# Fitting a minibinder to a Flavobacterium ester cyclase

Let us begin with the surface our binder covers. The target is an ester cyclase from Flavobacterium, and the patch runs across several strands and onto a neighbouring helix, mixing hydrophobic side chains with polar and charged ones. Against it lie two helices of a 68-residue minibinder.

The target sequence: MKNEENRSVIQGLYAAINVKDFEYIKTLGHEKSEWFDIPFNSTTIGESSIVASWEKRFTIFPDVTYEIKNLIATDSYVIVQGIERGTHNGTLKLYEKEVEPKGTAIEVGFCDVYYLESGKILKANSNFDVCSLLRQLAA

The starting binder: GLEELLAEMASLEAQIQAVLEKIDASDSDDPEFQKNVKRFFRLQDKFLAVDGKIAIIYLAELEGIPPN

Co-folded model of the target and the binder:
């Protein structure tokens, strides 16, 4: 019911991300939507917050894709755990430091939590395994 | 030190995976489901704290801080 609808919305989100369908991604936003990107300690608010967050990601990893490993949907939220893969080709700003790209291939675990209402994402908390990322970039 | 932090991270990763399996095996209106989701969020908070400490160490290495 609501959990199945929420599951479908979030499965559709990652499918759209993987092909850079920003027009579809934008339809999932809400004027009061809040996107918190945990490793960057960054909050974006508004209807475009979801697009802005993914555009930022693509600036750093232009070819990043997402593989869902676990998806837990309820009537009000969805937890997604999986693997992101891509190539480091943009400046990464993290913990007041900048890491310039060397074209390193990365494979990093992520965990995102989405809070939904009426098929829209009202709040998202995005997270990824920062230490694994940095270890791979140091190799 | 870093070795202790890495061991703690590995333990947290295992615990997170285990709790996700318990959540997946339960119905969303089961009290056990809600208990395990709460535990998942607590484990995520701990993961963030340990991950942040390790990340600072790796960022120093990436900047090529001389060993002198």
């Amino acid at each position: 019911m609501k959990n199945e609808e929420n599951r479908s919305v979030i499965q559709g989100l990652y499918a759209a991300i993987n092909v850079k369908d920003f027009e579809y991604i934008k339809t999932l936003g809400h004027e009061k939507s809040e996107w918190f990107d945990i490793p960057f300690n960054s909050t974006t608010i508004g209807e475009s917050s979801i697009v802005a967050s993914w555009e930022k990601r693509f600036t750093i990893f232009p070819d990043v894709t997402y593989e869902i490993k676990n998806l837990i949907a309820t009537d009000s939220y969805v937890i997604v755990q999986g693997i992101e893969r891509g190539t480091h080709n943009g400046t990464l700003k993290l913990y007041e430091k900048e890491v310039e790209p060397k074209g390193t291939a990365i494979e990093v675990g992520f965990c995102d939590v989405y809070y939904l209402e009426s098929g829209k994402i009202l709040k998202a908390n995005s997270n990824f395994d920062v230490c694994s990322l940095l270890r791979q970039l140091a190799a | 030190g870093l070795e202790e932090l890495l061991a703690e991270m590995a333990s947290l990763e295992a615990q997170i995976q285990a709790v996700l399996e318990k959540i997946d095996a339960s119905d969303s209106d089961d009290p056990e489901f809600q208990k395990n989701v709460k535990r998942f969020f607590r484990l995520q908070d701990k993961f963030l704290a340990v991950d942040g400490k390790i990340a600072i160490i790796y960022l120093a290495e990436l900047e090529g801080i001389p060993p002198n």

Every structure and binding outcome here is a computational estimate, and none has been measured. Each round alters the running best and is compared with it.

## Round 1: Position 40

We start on the binder's second helix, with F to I at position 40. The phenylalanine rests against the target's I79 and C111.

The change is predicted to be damaging, so we keep the starting design. The variant cannot be placed reliably on the target, which leaves no new contacts to inspect. Perhaps isoleucine lacks the ring's reach.

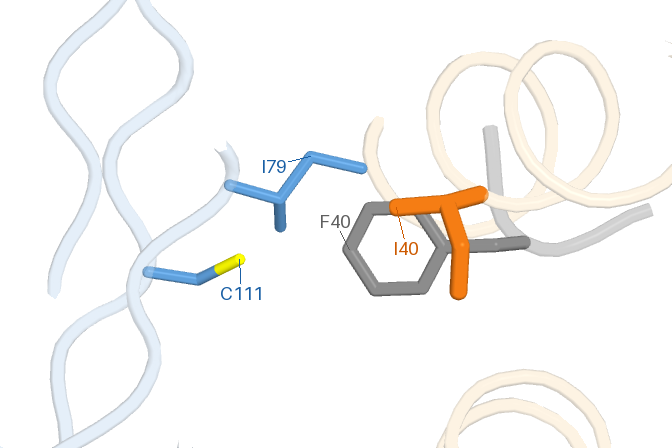
F to I at position 40 near target I79 and C111, with the old side chain gray, the new one orange and target residues blue. Dashes in these pictures mark polar contacts in a single prediction; some don't hold up in repeat predictions, and the text doesn't count them.

## Round 2: Position 51

Next comes D to R at position 51. The aspartate touches target V130 and C131 and hydrogen bonds to their backbone, while sitting near the target's similarly charged D129.

The prediction is essentially unchanged, and we keep aspartate. Arginine retains the packing and hydrogen bonds to target N127 and the backbone of F128. Relief of the charge repulsion may be offset by the cost of accommodating a long, charged side chain.

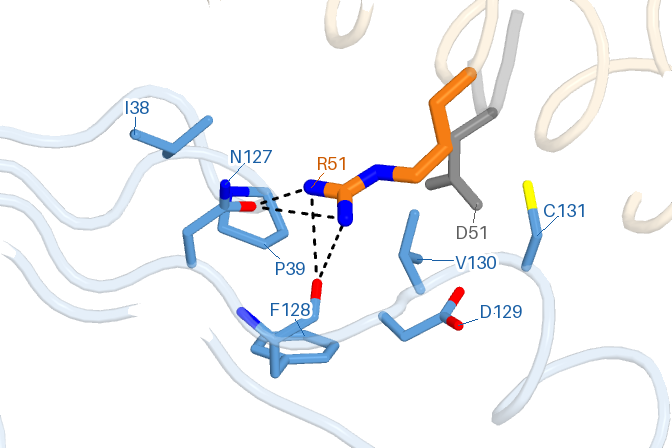
D to R at position 51, with target I38, P39 and N127 through C131.

## Round 3: Position 51

Now we take the same aspartate, beside target D129, V130 and C131, and try D to Q at position 51.

This comes out ahead in the prediction and becomes the running best. Glutamine stays against V130 and C131, though without the backbone hydrogen bonds. It plausibly removes the repulsion with less bulk than arginine. Contacts around target I72 and I79 also shift, but they do much the same with arginine.

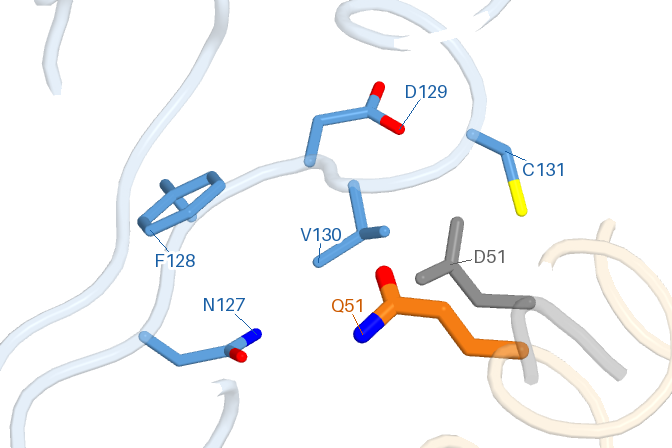
D to Q at position 51, beside target N127 through C131.

## Round 4: Position 54

One helical turn along, we make I to F at position 54, where isoleucine leans on target C131.

The variant falls behind in the prediction, so isoleucine stays. The ring still meets C131 and also reaches target R135, while binder Y58 loses C131 and picks up target A138. The larger residue may be crowding its neighbour out of place.

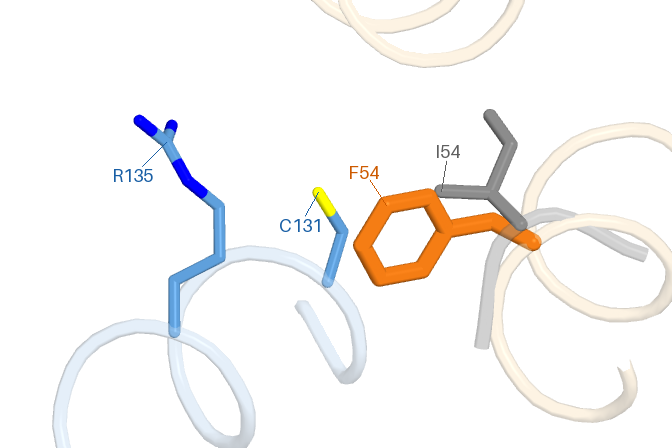
I to F at position 54, with target C131 and R135.

## Round 5: Position 48

Consider L to Y at position 48. The leucine lies against the target's I38.

Tyrosine is predicted to be advantageous, and we carry it forward. It keeps I38 and extends to target N127. A ring with a polar tip probably suits this spot, where hydrophobic surface borders an amide.

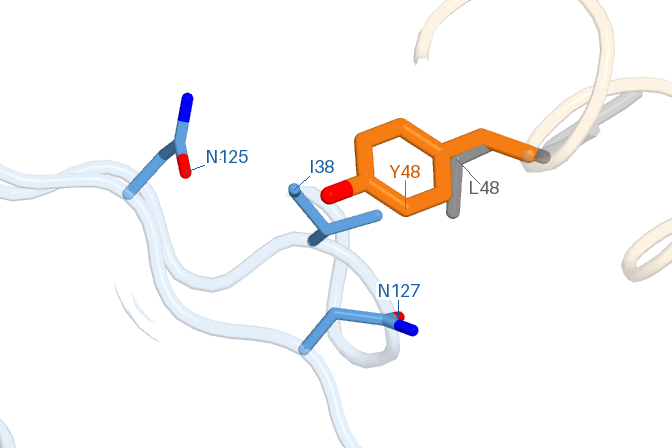
L to Y at position 48, among target I38, N125 and N127.

## Round 6: Position 17

We cross to the first helix for Q to S at position 17. In the running best, this glutamine hydrogen bonds to target Q81.

The prediction puts serine behind, and we retain glutamine. Serine finds no lasting partner, and binder E13 now sits near the like charge of target D129. That repulsion may contribute, so we cannot simply blame the missing bond.

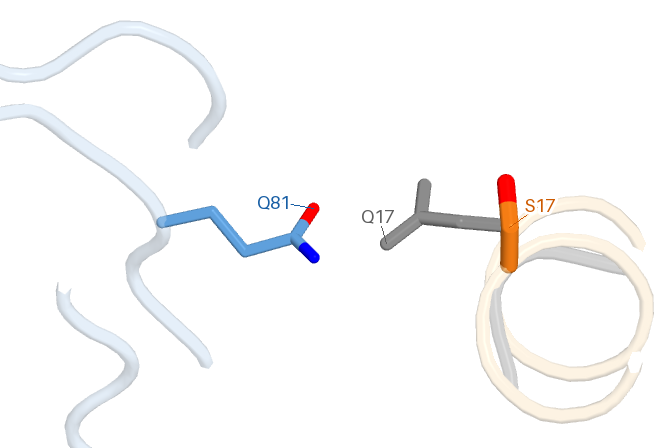
Q to S at position 17, opposite target Q81.

## Round 7: Position 63

Near the end of the second helix, we try E to L at position 63. The glutamate lies along target K97 and forms a salt bridge with it.

Leucine comes out ahead in the prediction and joins the running best. It still contacts K97, as binder I65 now does, and binder A55 gains target V130. Remember that lysine has a long hydrocarbon stem: covering it may be worth more here than pairing with its charge.

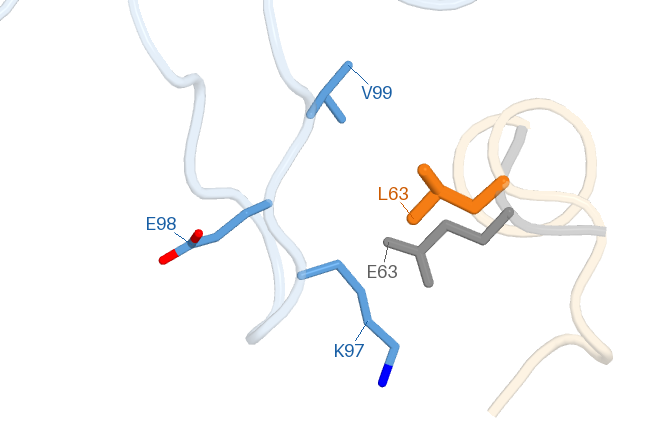
E to L at position 63, with target K97, E98 and V99.

## Round 8: Position 58

Our next change is Y to E at position 58. The tyrosine spreads over C131, L134 and R135 on the target's helix.

This is predicted to be severely damaging, and we set it aside. Glutamate touches L134 and R135 and even makes a salt bridge to the arginine, but it loses C131. A charge pair apparently cannot replace the ring's broad packing.

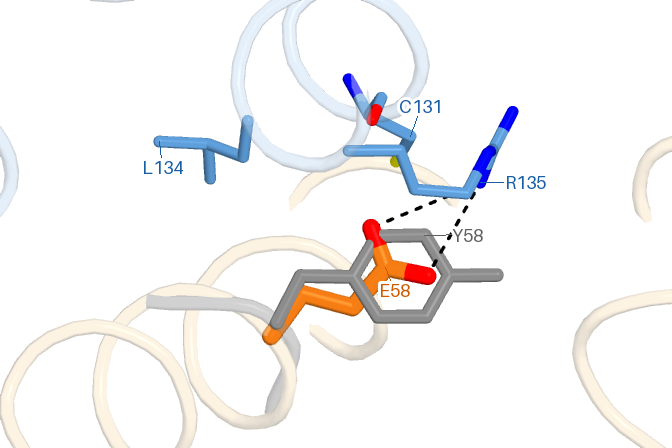
Y to E at position 58, facing target C131, L134 and R135.

## Round 9: Position 62

What about L to W at position 62? The leucine nestles among target V99, L137 and A138.

Tryptophan lands far behind in the prediction, so leucine remains. The new ring contacts R135 and A138, leaving V99 and L137, while binder L59 loses target L94 and binder L63 loses target K97. It is probably too large for the niche and displaces this end of the helix.

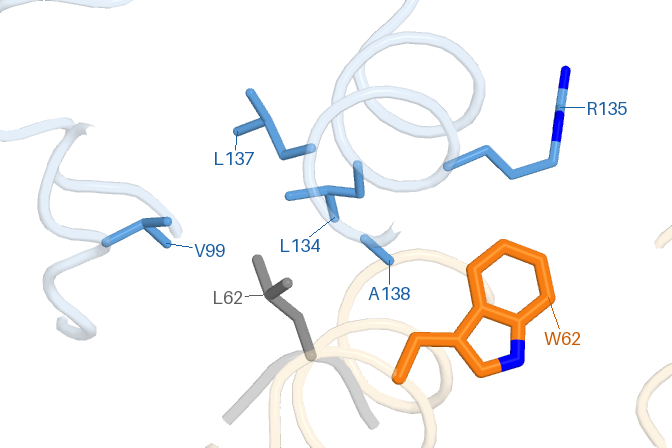
L to W at position 62, with target V99, L134, R135, L137 and A138.

## Round 10: Position 59

We turn to L to Q at position 59, where leucine is surrounded by target L94, Y95, K97 and L134.

The predicted effect is damaging, and we keep leucine. Glutamine gains a hydrogen bond to the L94 backbone and holds the other contacts except Y95. That bond may not repay the cost of taking an amide out of water into largely hydrophobic surroundings.

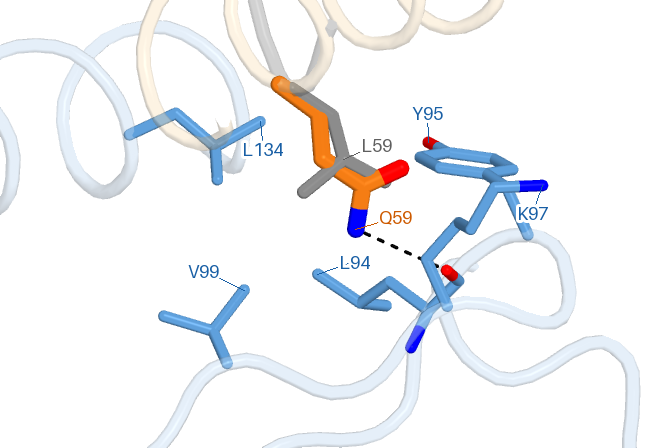
L to Q at position 59, amid target L94, Y95, K97, V99 and L134.

## Round 11: Positions 33, 44 and 56

Three changes arrive together: F to L at position 33, Q to I at position 44, and I to K at position 56. On the target, the phenylalanine contacts T74, the glutamine grazes C111, V113 and N125, and the isoleucine meets Y95.

The combination is predicted to be advantageous, and all three go forward. Binder L33 only brushes T74, I44 lightly touches V113 and N125, and K56 keeps Y95. These contacts do not explain the gain, and no single change can take the credit.

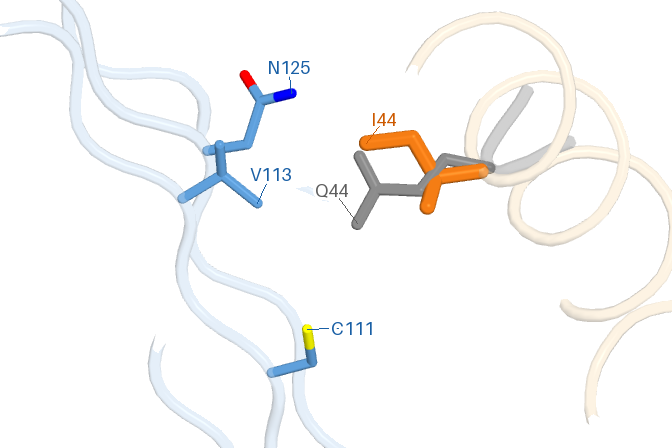
Q to I at position 44, near target C111, V113 and N125.

## Round 12: Positions 58, 59 and 62

Here we combine Y to L at position 58, L to R at position 59, and L to I at position 62. The tyrosine covers target C131, L134 and R135, hydrogen bonding to the last. Binder L59 meets target L94, Y95, K97 and L134, and binder L62 meets target V99, L137 and A138.

The set comes out far behind in the prediction and is dropped. No dependable bound arrangement emerges. Removing a ring, adding a charge and altering branching may together disrupt this hydrophobic cluster, but we cannot separate their effects.

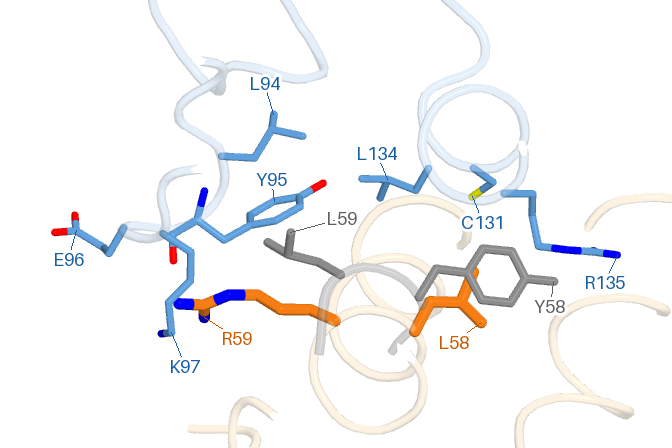
L to R at position 59 and Y to L at position 58, laid onto the earlier design's pose near target L94 through K97, C131, L134 and R135.

## Round 13: Positions 20, 58 and 63

This round brings L to I at position 20, Y to R at position 58, and L to R at position 63. Binder L20 rests on target I72 and I79, the tyrosine on target C131, L134 and R135, and binder L63 on target K97.

Heavy damage is predicted, so the running best stands. The variant's placement is too uncertain to read contacts from. One possibility is that the new arginines are repelled by target R135 and K97.

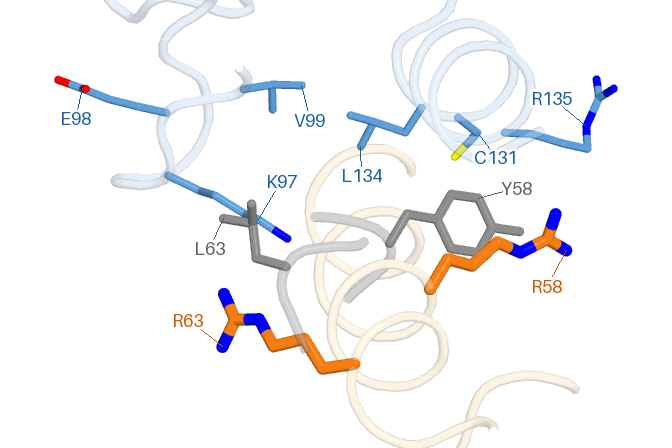
Y to R at position 58 and L to R at position 63, with target K97 through V99, C131, L134 and R135.

## Round 14: Position 20

We return to a single change, L to Y at position 20, replacing the leucine on target I72 and I79.

In the prediction, tyrosine trails by a wide margin, and we discard it. It keeps both partners, but binder Q17 and Q51 lose their hydrogen bonds to target Q81 and N127 respectively, and binder F40 loses target V113. The extra bulk may lever the binder away from the strands.

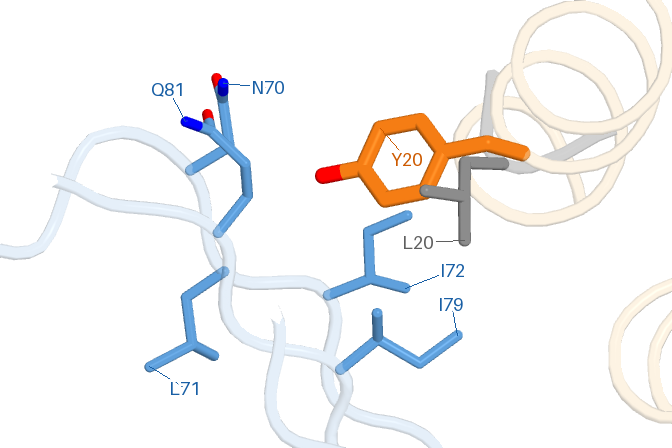
L to Y at position 20, with target N70 through I72, I79 and Q81.

## Round 15: Position 17

Now take Q to T at position 17, again replacing the glutamine that hydrogen bonds to target Q81.

Threonine is predicted to be tolerated, with no clear gain, so glutamine stays. Like serine, it makes no stable target contact, which suggests that the bond is dispensable. Their own contacts do not explain why the two fare differently.

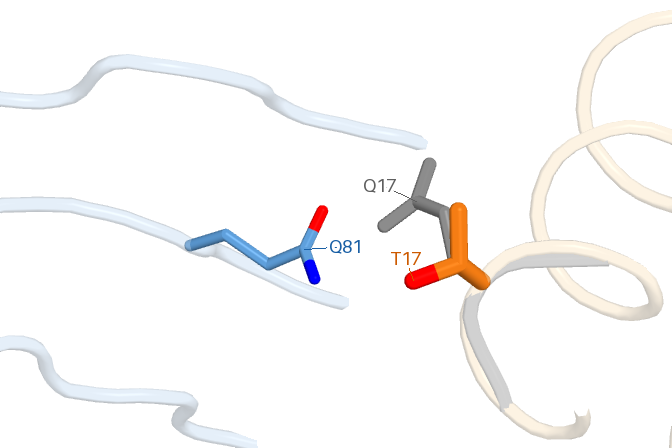
Q to T at position 17, opposite target Q81.

## Round 16: Positions 40, 58 and 65

We next apply F to N at position 40, Y to I at position 58, and I to K at position 65. The phenylalanine covers target I79 and V113. The tyrosine lies on target C131, L134 and R135, with its hydrogen bond to R135, and the isoleucine, in the binder's tail, touches target K97.

The prediction places this variant far behind, and none of it is kept. Binder N40 only skims I79, I58 keeps the tyrosine's partners without the hydrogen bond, and K65 has no consistent contact. The bonds to target Q81 and N127 disappear too. Thinner hydrophobic coverage at several sites is a likely cause.

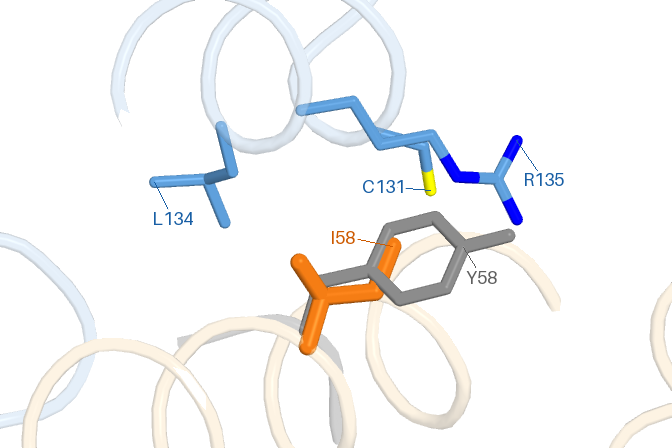
Y to I at position 58, against target C131, L134 and R135.

## Round 17: Positions 24, 33 and 47

Our changes are D to G at position 24, L to F at position 33, and F to I at position 47. The aspartate contacts target I72, while the leucine and phenylalanine just brush target T74 and N127, respectively.

Together they are predicted to be damaging, so we leave them out. Binder F33 regains fuller contact with T74, but G24 hardly reaches I72 and I47 has no steady partner. Binder V37 and A55 also lose target Y77 and V130. Glycine may loosen the first helix, though this round does not isolate it.

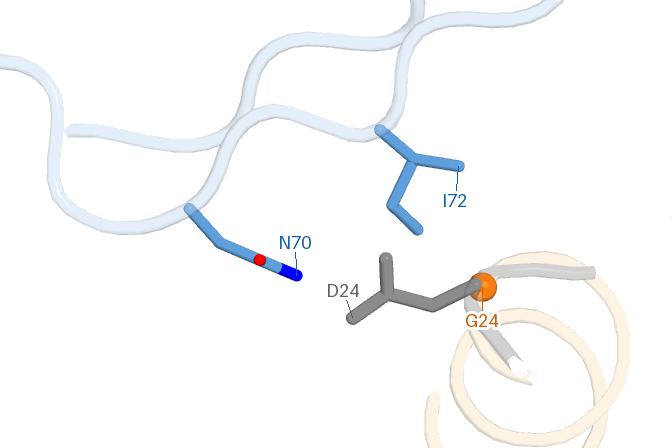
D to G at position 24, near target N70 and I72.

## Round 18: Position 44

Let us look at I to M at position 44, where isoleucine lightly touches target V113 and N125.

The two come out level in the prediction, and we stay with isoleucine. Methionine merely grazes target C111. With so little contact either way, this position probably has room for different hydrophobic shapes.

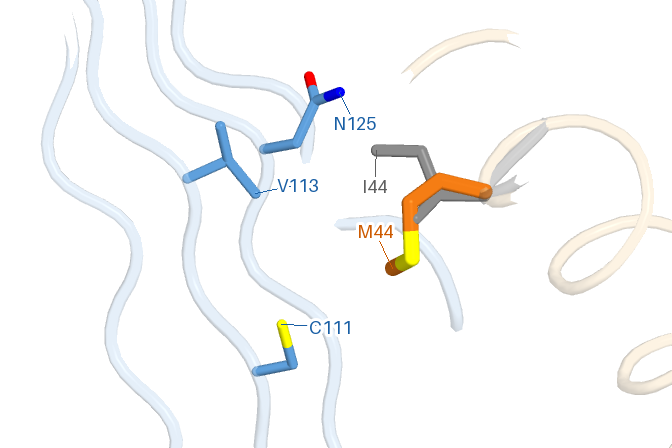
I to M at position 44, with target C111, V113 and N125.

## Round 19: Position 40

We try F to V at position 40, replacing the ring that spans target I79 and V113.

Valine comes out behind in the prediction, so phenylalanine remains. The shorter side chain scarcely reaches I79 and loses V113. Taken with the isoleucine result, this suggests that compact, branched residues cannot fill the space above these strands.

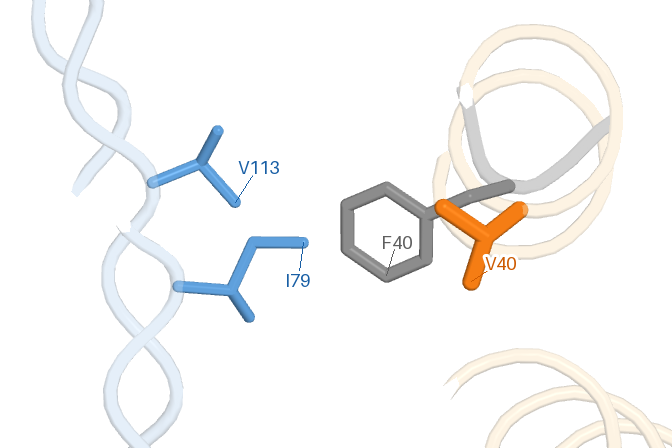
F to V at position 40, over target I79 and V113.

## What this target wants from a binder

The overall best is the design from round 11, which comes out far ahead of the start in the prediction and has a confidently modelled interface. It differs from the start by carrying L33, I44, Y48, Q51, K56 and L63.

Its sequence: GLEELLAEMASLEAQIQAVLEKIDASDSDDPELQKNVKRFFRLIDKFYAVQGKIAKIYLAELLGIPPN

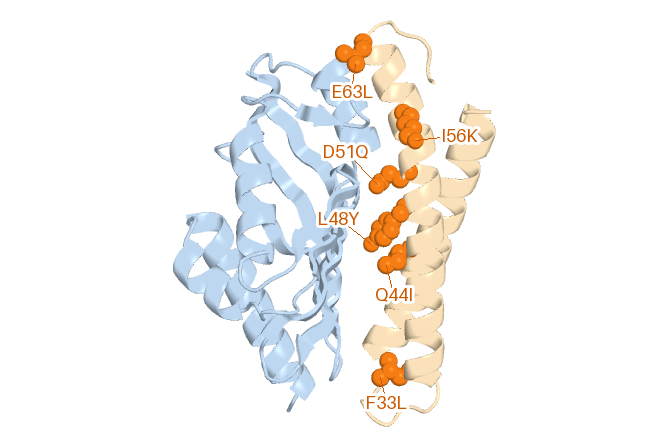
The whole final complex, with the target pale blue, the binder pale orange and side chains that differ from the start as orange spheres.

Over the target's strands, the predictions favor hydrophobic residues of well-matched size: leucine at binder position 20 against target I72 and I79, and phenylalanine at 40 against target I79 and V113. Around the target's helix and its L94 to V99 stretch, they favor a binder cluster of I54, aromatic Y58, and leucines at 59, 62 and 63. Between these patches, they prefer tyrosine at 48 and neutral glutamine at 51. Position 44 appears more forgiving, and position 17 accepts threonine, though not serine.

The same predictions argue against a negative charge beside target D129, large rings at binder positions 20, 54 and 62, and smaller side chains at 40. They also discourage trading the packing at 58 or 59 for a salt bridge or hydrogen bond.